The target was a DNA-directed RNA polymerase subunit from saccharomyceta, or possibly one domain of it: MIVFRPFVGEILVGWVSSCTEEGINVKMEFFDDIHIPKSLLFEECSFVPREQAWLWKTEESELYIDTNEKIRFRVEQEIFSNQPPKRPGVEEEEQVHNQVPPYSIIGSCQTDGMGLVSWWE

The starting design was a minibinder of 67 residues: SMADYVFRELHDNLPPVYRKLFKKVFRDLYRKYAGKDEAAMAEFYRAAYRFQALLLRLHARSAARNQ

Predicted starting complex, target first:
């Protein structure tokens, strides 16, 4: 059994899986339950609905955060589910569609070198 | 040239982590403004200084968050 449990404060690299108004979802090769909420992006970032992407826009530059880009983030928080157990059988299909993962990660892109890897290379 | 001098001064006063991004943006700004007129070059330098100041603020915020 492989257990993925990084330390809070650890720097990780994943890929942007999707962007929503709420933030950025990130996937890694063996773990996909990573979320960077909008409040933990650089303050200058905003969501662009027509592009379904986040944008770090200044008067000097436009830097998009888009799907399939490599993104570096800091582990800010771990979330362990405390939802009541679902009944087996009937709830297995429902659990798959509506299930809150038992373990998920909140990431941050507010410190030096965070955000798209390509920004810094 | 003046642009080369300004680049060195602003670039070298940034934390290393920001230098490559600054170089990319500085080059893009130069391409946007160079070869037009004196007012465009003034805007170029103002934009370069403003961007360097933004990166320094991001660094300061990062240092505060790591405390």
């Amino acid at each position: 059994m492989i257990v993925f449990r990084p330390f809070v404060g650890e720097i990780l690299v994943g890929w942007v899986s999707s962007c929503t108004e709420e933030g950025i979802n990130v996937k890694m090769e063996f773990f996909d339950d990573i979320h960077i909420p909008k409040s933990l992006l650089f303050e200058e970032c905003s969501f662009v609905p027509r592009e379904q992407a986040w944008l770090w826009k200044t008067e000097e530059s436009e830097l998009y955060i888009d799907t399939n880009e490599k993104i570096r983030f800091r582990v800010e928080q771990e979330i362990f589910s405390n939802q009541p157990p679902k009944r087996p059988g009937v709830e297995e299909e429902e659990q798959v569609h509506n299930q809150v993962p038992p373990y998920s990660i909140i990431g941050s892109c507010q410190t030096d070198g965070m955000g798209l890897v390509s920004w810094w290379e | 040239s003046m642009a080369d001098y300004v680049f060195r001064e602003l670039h070298d006063n940034l934390p290393p982590v920001y230098r490559k991004l600054f170089k990319k943006v500085f080059r893009d700004l130069y391409r946007k403004y160079a070869g037009k007129d004196e007012a465009a070059m003034a805007e170029f330098y103002r934009a370069a200084y403003r961007f360097q100041a933004l990166l320094l603020r991001l660094h300061a915020r990062s240092a505060a968050r790591n405390q």

The binder met the site with its second and third helices. There the target presented aromatic side chains, including Phe42, Trp56 and Trp120, among acidic loops bearing Glu43, Glu44, Glu59, Glu60 and Asp112. All the structures and binding outcomes that follow were computed, not measured. Each mutant carried one edit to the binder and was compared with the parent sequence, meaning the best design up to that point.

We began with Leu58Pro, in the third helix, where leucine rested against the target's Phe42 and Trp56. The edit was predicted to be severely damaging. The mutant could not be placed on the target with confidence, probably because proline, lacking a backbone NH, disturbed the helix.

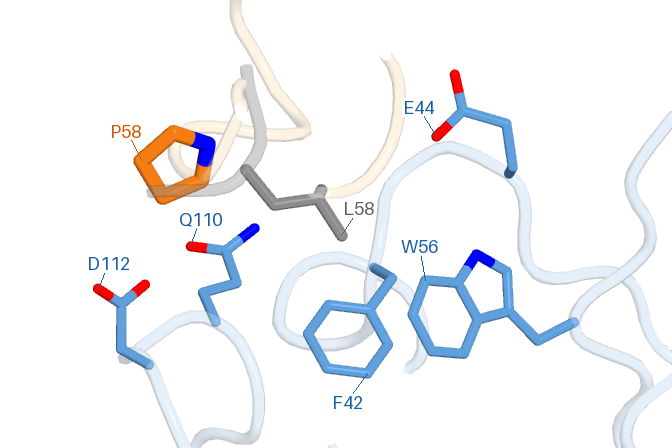
Leu58Pro near the target's Phe42 and Trp56, with the old side chain in gray, the new one in orange and target residues in blue. Only one of the repeated predictions is pictured each time, with dashes for its possible hydrogen bonds; some don't hold up in repeat predictions, and the text doesn't count them.

Leu58Ile replaced the same leucine with its isomer, and was predicted to diminish binding. Isoleucine still touched both target rings, and the binder's Leu55 now reached Trp56, so the contacts alone did not explain the decline. Branching close to the backbone may have suited the helix less well.

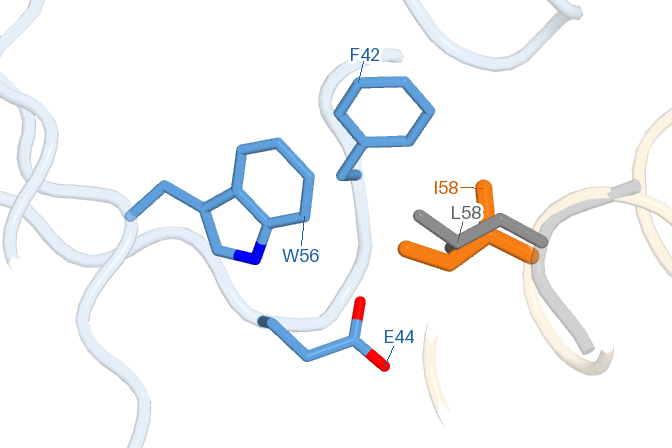
Leu58Ile beside the target's Phe42, Glu44 and Trp56.

In the second helix, Tyr18Phe removed a hydroxyl from a residue that hydrogen-bonded to the target's Asp112 and lay against both Asp112 and Trp120. Weaker binding was predicted, and no reliable binding arrangement emerged. Since the ring remained, the likely cost was the hydrogen bond.

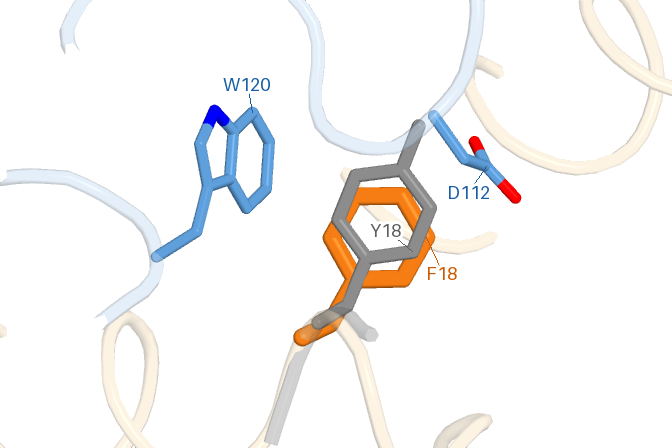
Tyr18Phe with the target's Asp112 and Trp120.

Arg61Tyr changed a third-helix arginine that formed salt bridges with the target's Glu43 and Glu44. This was predicted to be damaging. Tyrosine made no lasting contact, and the binder's Leu21 slipped off the target's Leu63. A neutral ring presumably could not replace a positive charge beside two carboxylates.

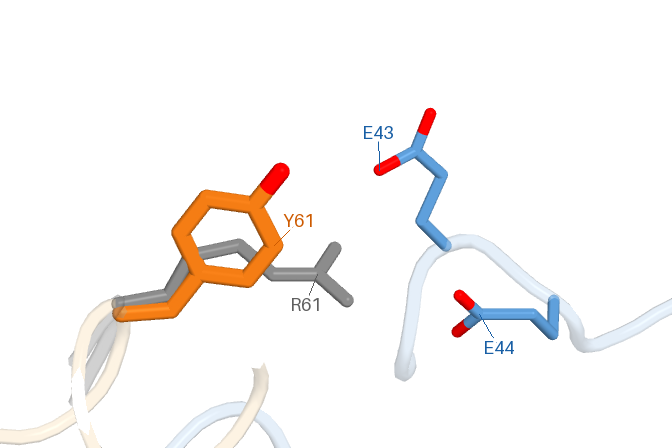
Arg61Tyr facing the target's Glu43 and Glu44.

Phe51Leu altered a third-helix residue whose ring leaned on the target's Glu60. It was predicted to diminish binding. Leucine only grazed Glu60, and the binder's Leu21 again lost the target's Leu63. The smaller side chain may have filled the space less well.

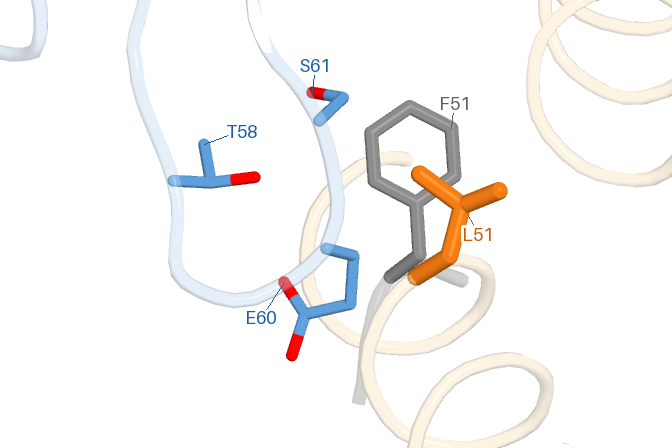
Phe51Leu near the target's Thr58, Glu60 and Ser61.

Phe51Ala cut that same ring beside Glu60 down to a methyl group. Here the predicted damage was severe, and the complex had no dependable geometry. Taken with leucine, this suggested that the position needed bulk, whether to meet the target or to support the binder's own helices.

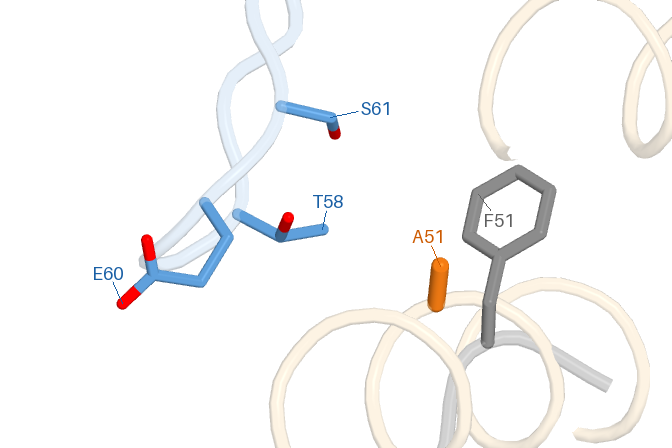
Phe51Ala with the target's Thr58, Glu60 and Ser61.

Lys20Arg exchanged one positive residue for another in the second helix, where lysine lay against the target's Trp120 and Glu121. The edit was predicted to be tolerated, with little change, and was not kept. Arginine touched only Glu121, and the binder's Arg65 lost its hydrogen bond to the target's Gln110. Apparently neither long side chain had an advantage here.

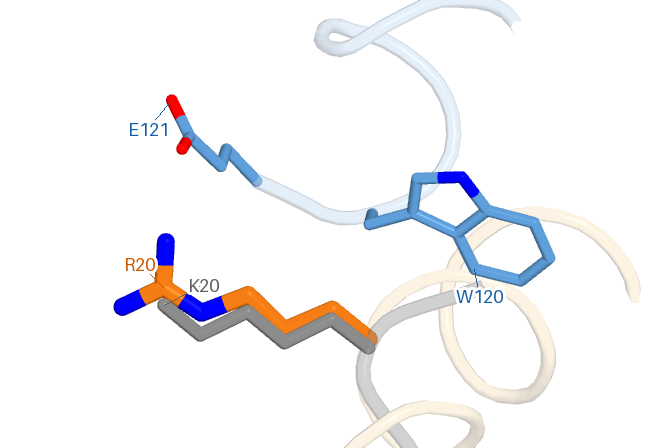
Lys20Arg beside the target's Trp120 and Glu121.

Leu29Phe enlarged a second-helix residue that touched the target's Glu60. Predicted binding stayed about the same, and so the parent sequence stood. Phenylalanine reached Glu59 as well as Glu60. Elsewhere the binder's Ala47, Phe51 and Leu54 gained contacts while Lys20, Leu21 and Arg50 lost some, changes that may have cancelled out.

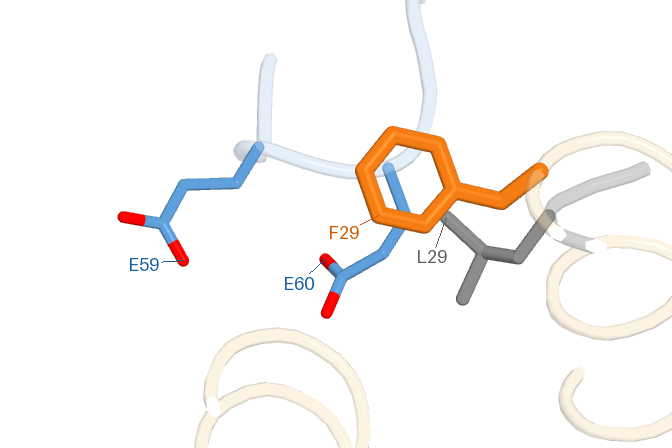
Leu29Phe near the target's Glu59 and Glu60.

Tyr18Arg put a positive charge in place of the tyrosine that engaged the target's Asp112 and Trp120. It was predicted to diminish binding sharply, leaving no trustworthy placement. Although arginine can pair with aspartate, this result and the phenylalanine mutant together suggested a need for both ring and hydroxyl.

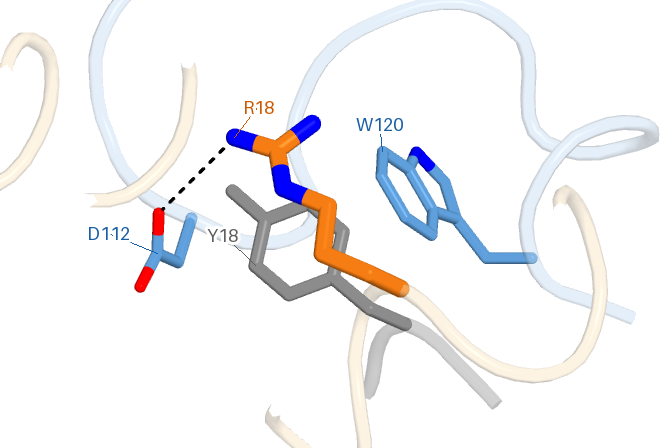
Tyr18Arg with the target's Asp112 and Trp120.

Leu21Val shortened a second-helix leucine nestled against the target's Trp56, Leu63 and Trp120. This was predicted to be tolerated, though without a gain to carry forward. Valine merely brushed the target's Leu63, Trp119 and Trp120, and the binder's Lys24 lost its hydrogen bonds. Perhaps in compensation, the binder's Lys20 bonded to the backbone of Glu121 and its Leu55 met Trp56.

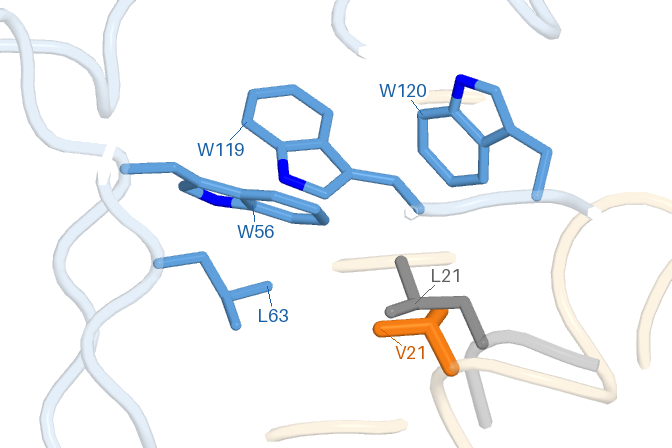
Leu21Val among the target's Trp56, Leu63, Trp119 and Trp120.

Ser62Gly removed a third-helix side chain that sat against the target's Thr111 and Asp112 and hydrogen-bonded to the Asp112 backbone. The prediction was a steep fall in binding, with the binder's position left uncertain. Glycine offers no hydroxyl and tends to loosen helices, and either could have contributed.

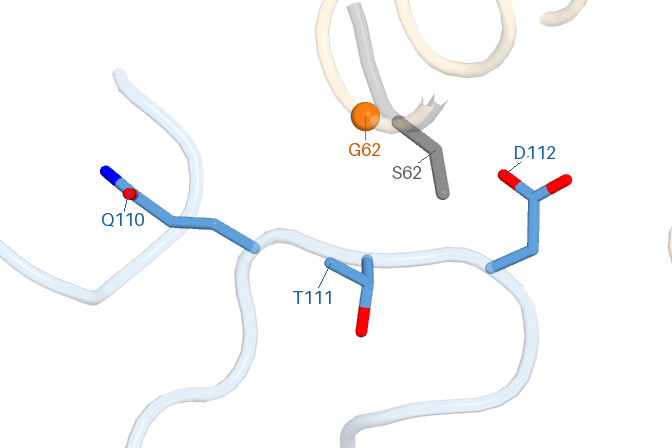
Ser62Gly near the target's Gln110, Thr111 and Asp112.

One helical turn away, His59Ala replaced a histidine that touched and hydrogen-bonded to the target's Asp112. The edit was predicted to be damaging, and the mutant found no convincing fit. As with Tyr18Phe, losing a partner for that aspartate seemed the likely cause.

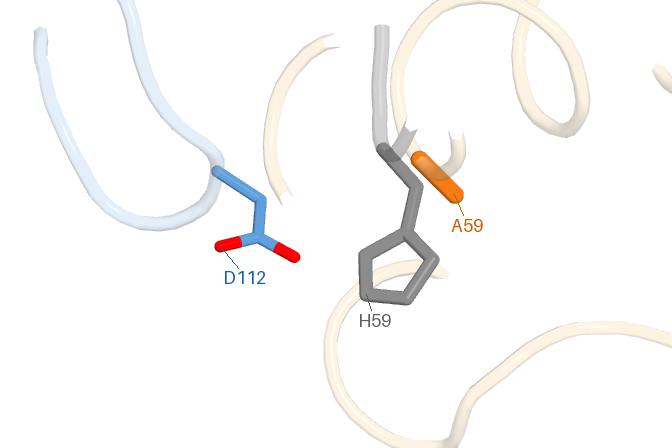
His59Ala facing the target's Asp112.

Lys20Asn put a short, neutral amide where lysine lay against the target's Trp120 and Glu121. It was predicted to boost binding, and this mutant became the parent sequence. Asparagine kept the Glu121 contact and hydrogen-bonded to the Trp120 backbone. That bond, which neither lysine nor arginine had made, probably mattered more than positive charge.

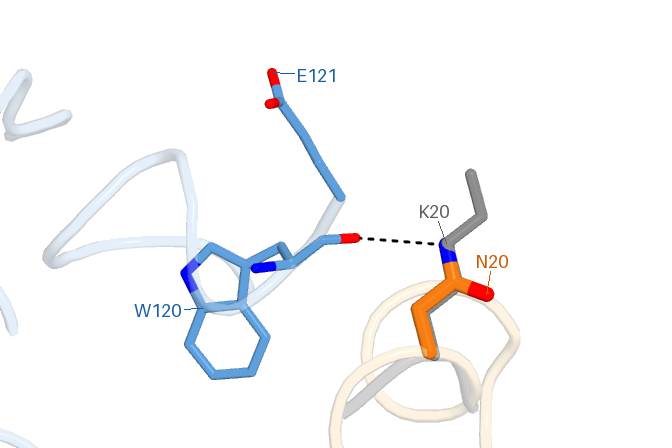
Lys20Asn beside the target's Trp120 and Glu121.

Lys24Met changed a second-helix lysine that hydrogen-bonded to the target's backbone at Ser118 and Glu121. Binding was predicted to diminish. Methionine scarcely reached Ser118 and Trp119, the binder's Asn20 traded its hydrogen bond to Trp120 for simple contact, and its Leu21 left Leu63. The lysine's amino group had probably helped hold this end of the target in place.

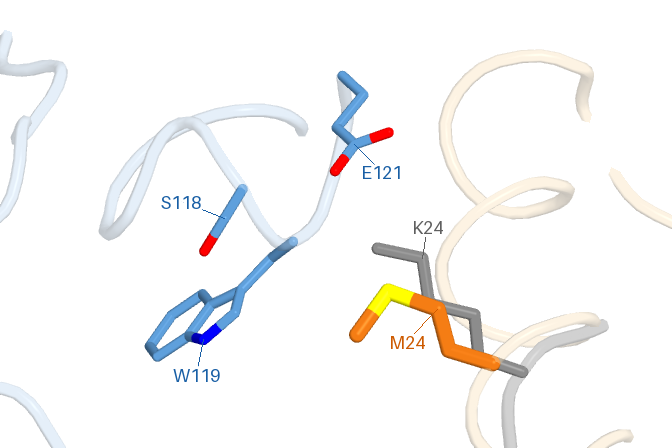
Lys24Met near the target's Ser118, Trp119 and Glu121.

Arg65Phe lay near the end of the third helix, where arginine touched the target's Gln110 and Thr111 and hydrogen-bonded to Gln110. The edit was predicted to be neutral and was not retained. Phenylalanine covered both residues without the hydrogen bond, suggesting that surface contact was sufficient here.

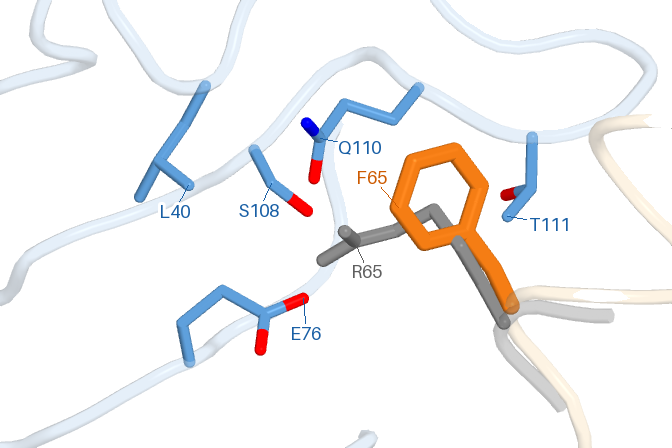
Arg65Phe with nearby target residues, including Gln110 and Thr111.

Leu58Asp introduced a carboxylate where leucine met the target's Phe42 and Trp56. This was predicted to be highly damaging, and no credible complex resulted. Burying a charge against aromatic rings, near the target's Glu44, would be costly. All three substitutions pointed to a need for a hydrophobic side chain comfortable in a helix.

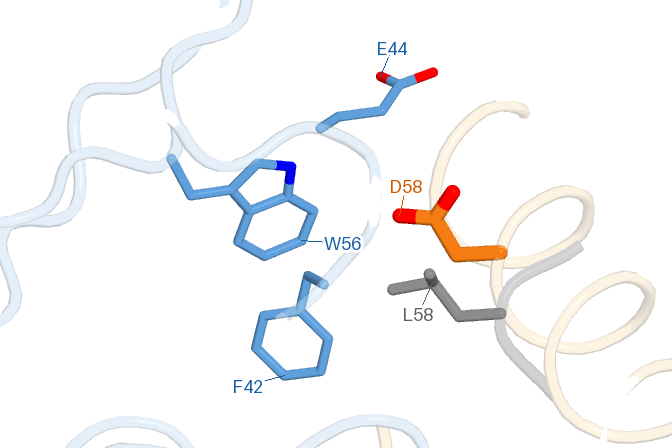
Leu58Asp beside the target's Phe42, Glu44 and Trp56.

Arg50His replaced a third-helix arginine that touched the target's Glu59 and formed salt bridges with Glu59 and Glu60. The edit was predicted to be advantageous and joined Lys20Asn in the parent sequence. Histidine lay against both glutamates and hydrogen-bonded to Glu60. The binder's Arg46 took up a salt bridge with Glu59, although the binder's Glu43 also came near that like charge. The compact ring may have fitted the loop better while its neighbor supplied the charge.

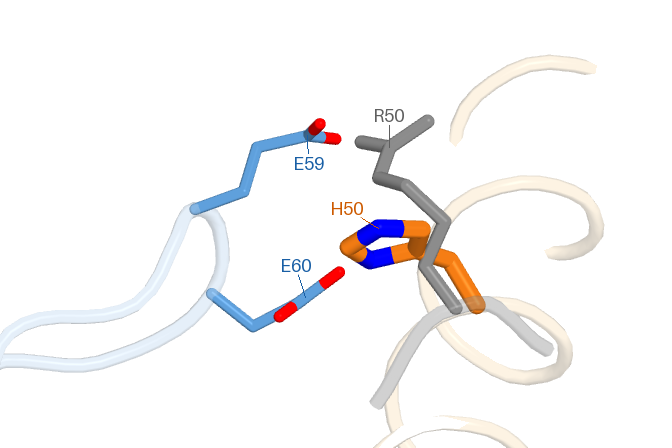
Arg50His facing the target's Glu59 and Glu60.

Phe51Leu was then tested in this new background, where phenylalanine still leaned on the target's Glu60. Once again it was predicted to diminish binding. Leucine touched Glu60 and hydrogen-bonded to it through its own backbone, while the binder's Val25 gained contact with Glu60 and Ser61. Those contacts did not explain the decline, though it agreed with the earlier preference for a larger side chain.

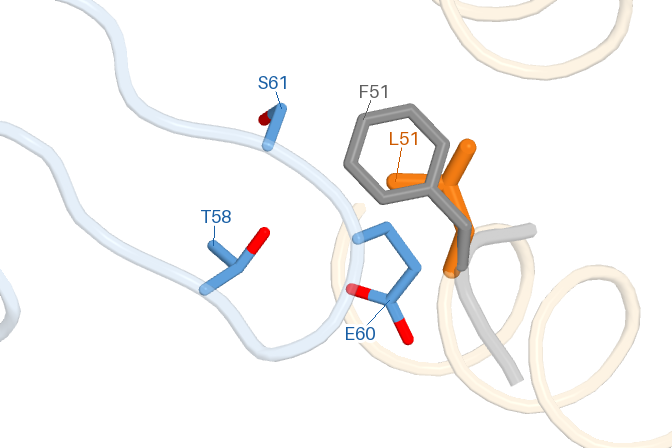
Phe51Leu with the target's Thr58, Glu60 and Ser61.

Leu54Phe enlarged a third-helix leucine that, in this parent sequence, touched only the target's Thr58. It was predicted to boost binding and was kept. Phenylalanine spanned the target's Glu44, Trp56 and Thr58. The binder's Val25 gained Glu60 and its Leu58 gained Phe42, while its Leu21 lost Leu63. The broader ring probably filled space beside Trp56 that leucine had left open.

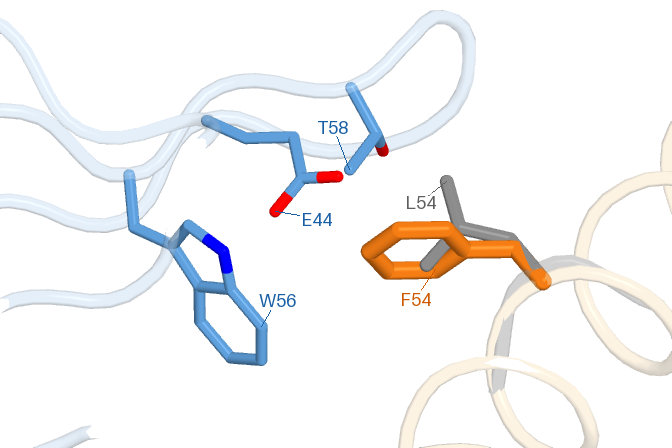
Leu54Phe among the target's Glu44, Trp56 and Thr58.

The best design overall thus combined Lys20Asn, Arg50His and Leu54Phe. It was predicted to bind far better than the starting design, with a confidently modelled interface.

Its sequence was: SMADYVFRELHDNLPPVYRNLFKKVFRDLYRKYAGKDEAAMAEFYRAAYHFQAFLLRLHARSAARNQ

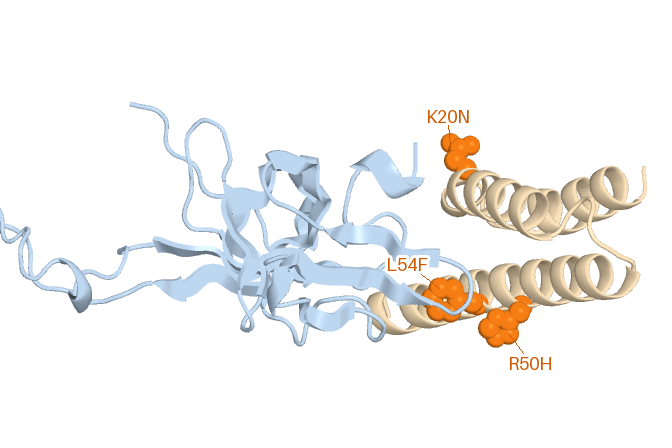
The final complex, with the target in pale blue, the binder in pale orange and the side chains that differ from the start as orange spheres.

What, then, did this target want? The predictions favored a hydrophobic center, with the binder's Phe54 and Leu58 against the target's aromatic patch around Trp56, and a large ring at binder position 51 beside Glu60. Around the target's Asp112, they favored the binder's Tyr18, His59 and Ser62, each providing a hydrogen bond.

At the edges, the predictions favored specific polar partners. The binder's Asn20 and Lys24 bonded to the backbone at the target's tail, Arg61 paired with the target's Glu43 and Glu44, and His50, backed by Arg46, met Glu59 and Glu60. Despite the acidic site, positive charge was not always preferred, as binder positions 18, 20 and 50 showed. Positions 21, 29 and 65 each accepted the one alternative tried.

The changes to avoid, by these predictions, were proline, aspartate or even isoleucine at binder position 58, a smaller side chain at 51, loss of the lysine at 24 or the arginine at 61, and removal of any hydrogen bond to the target's Asp112.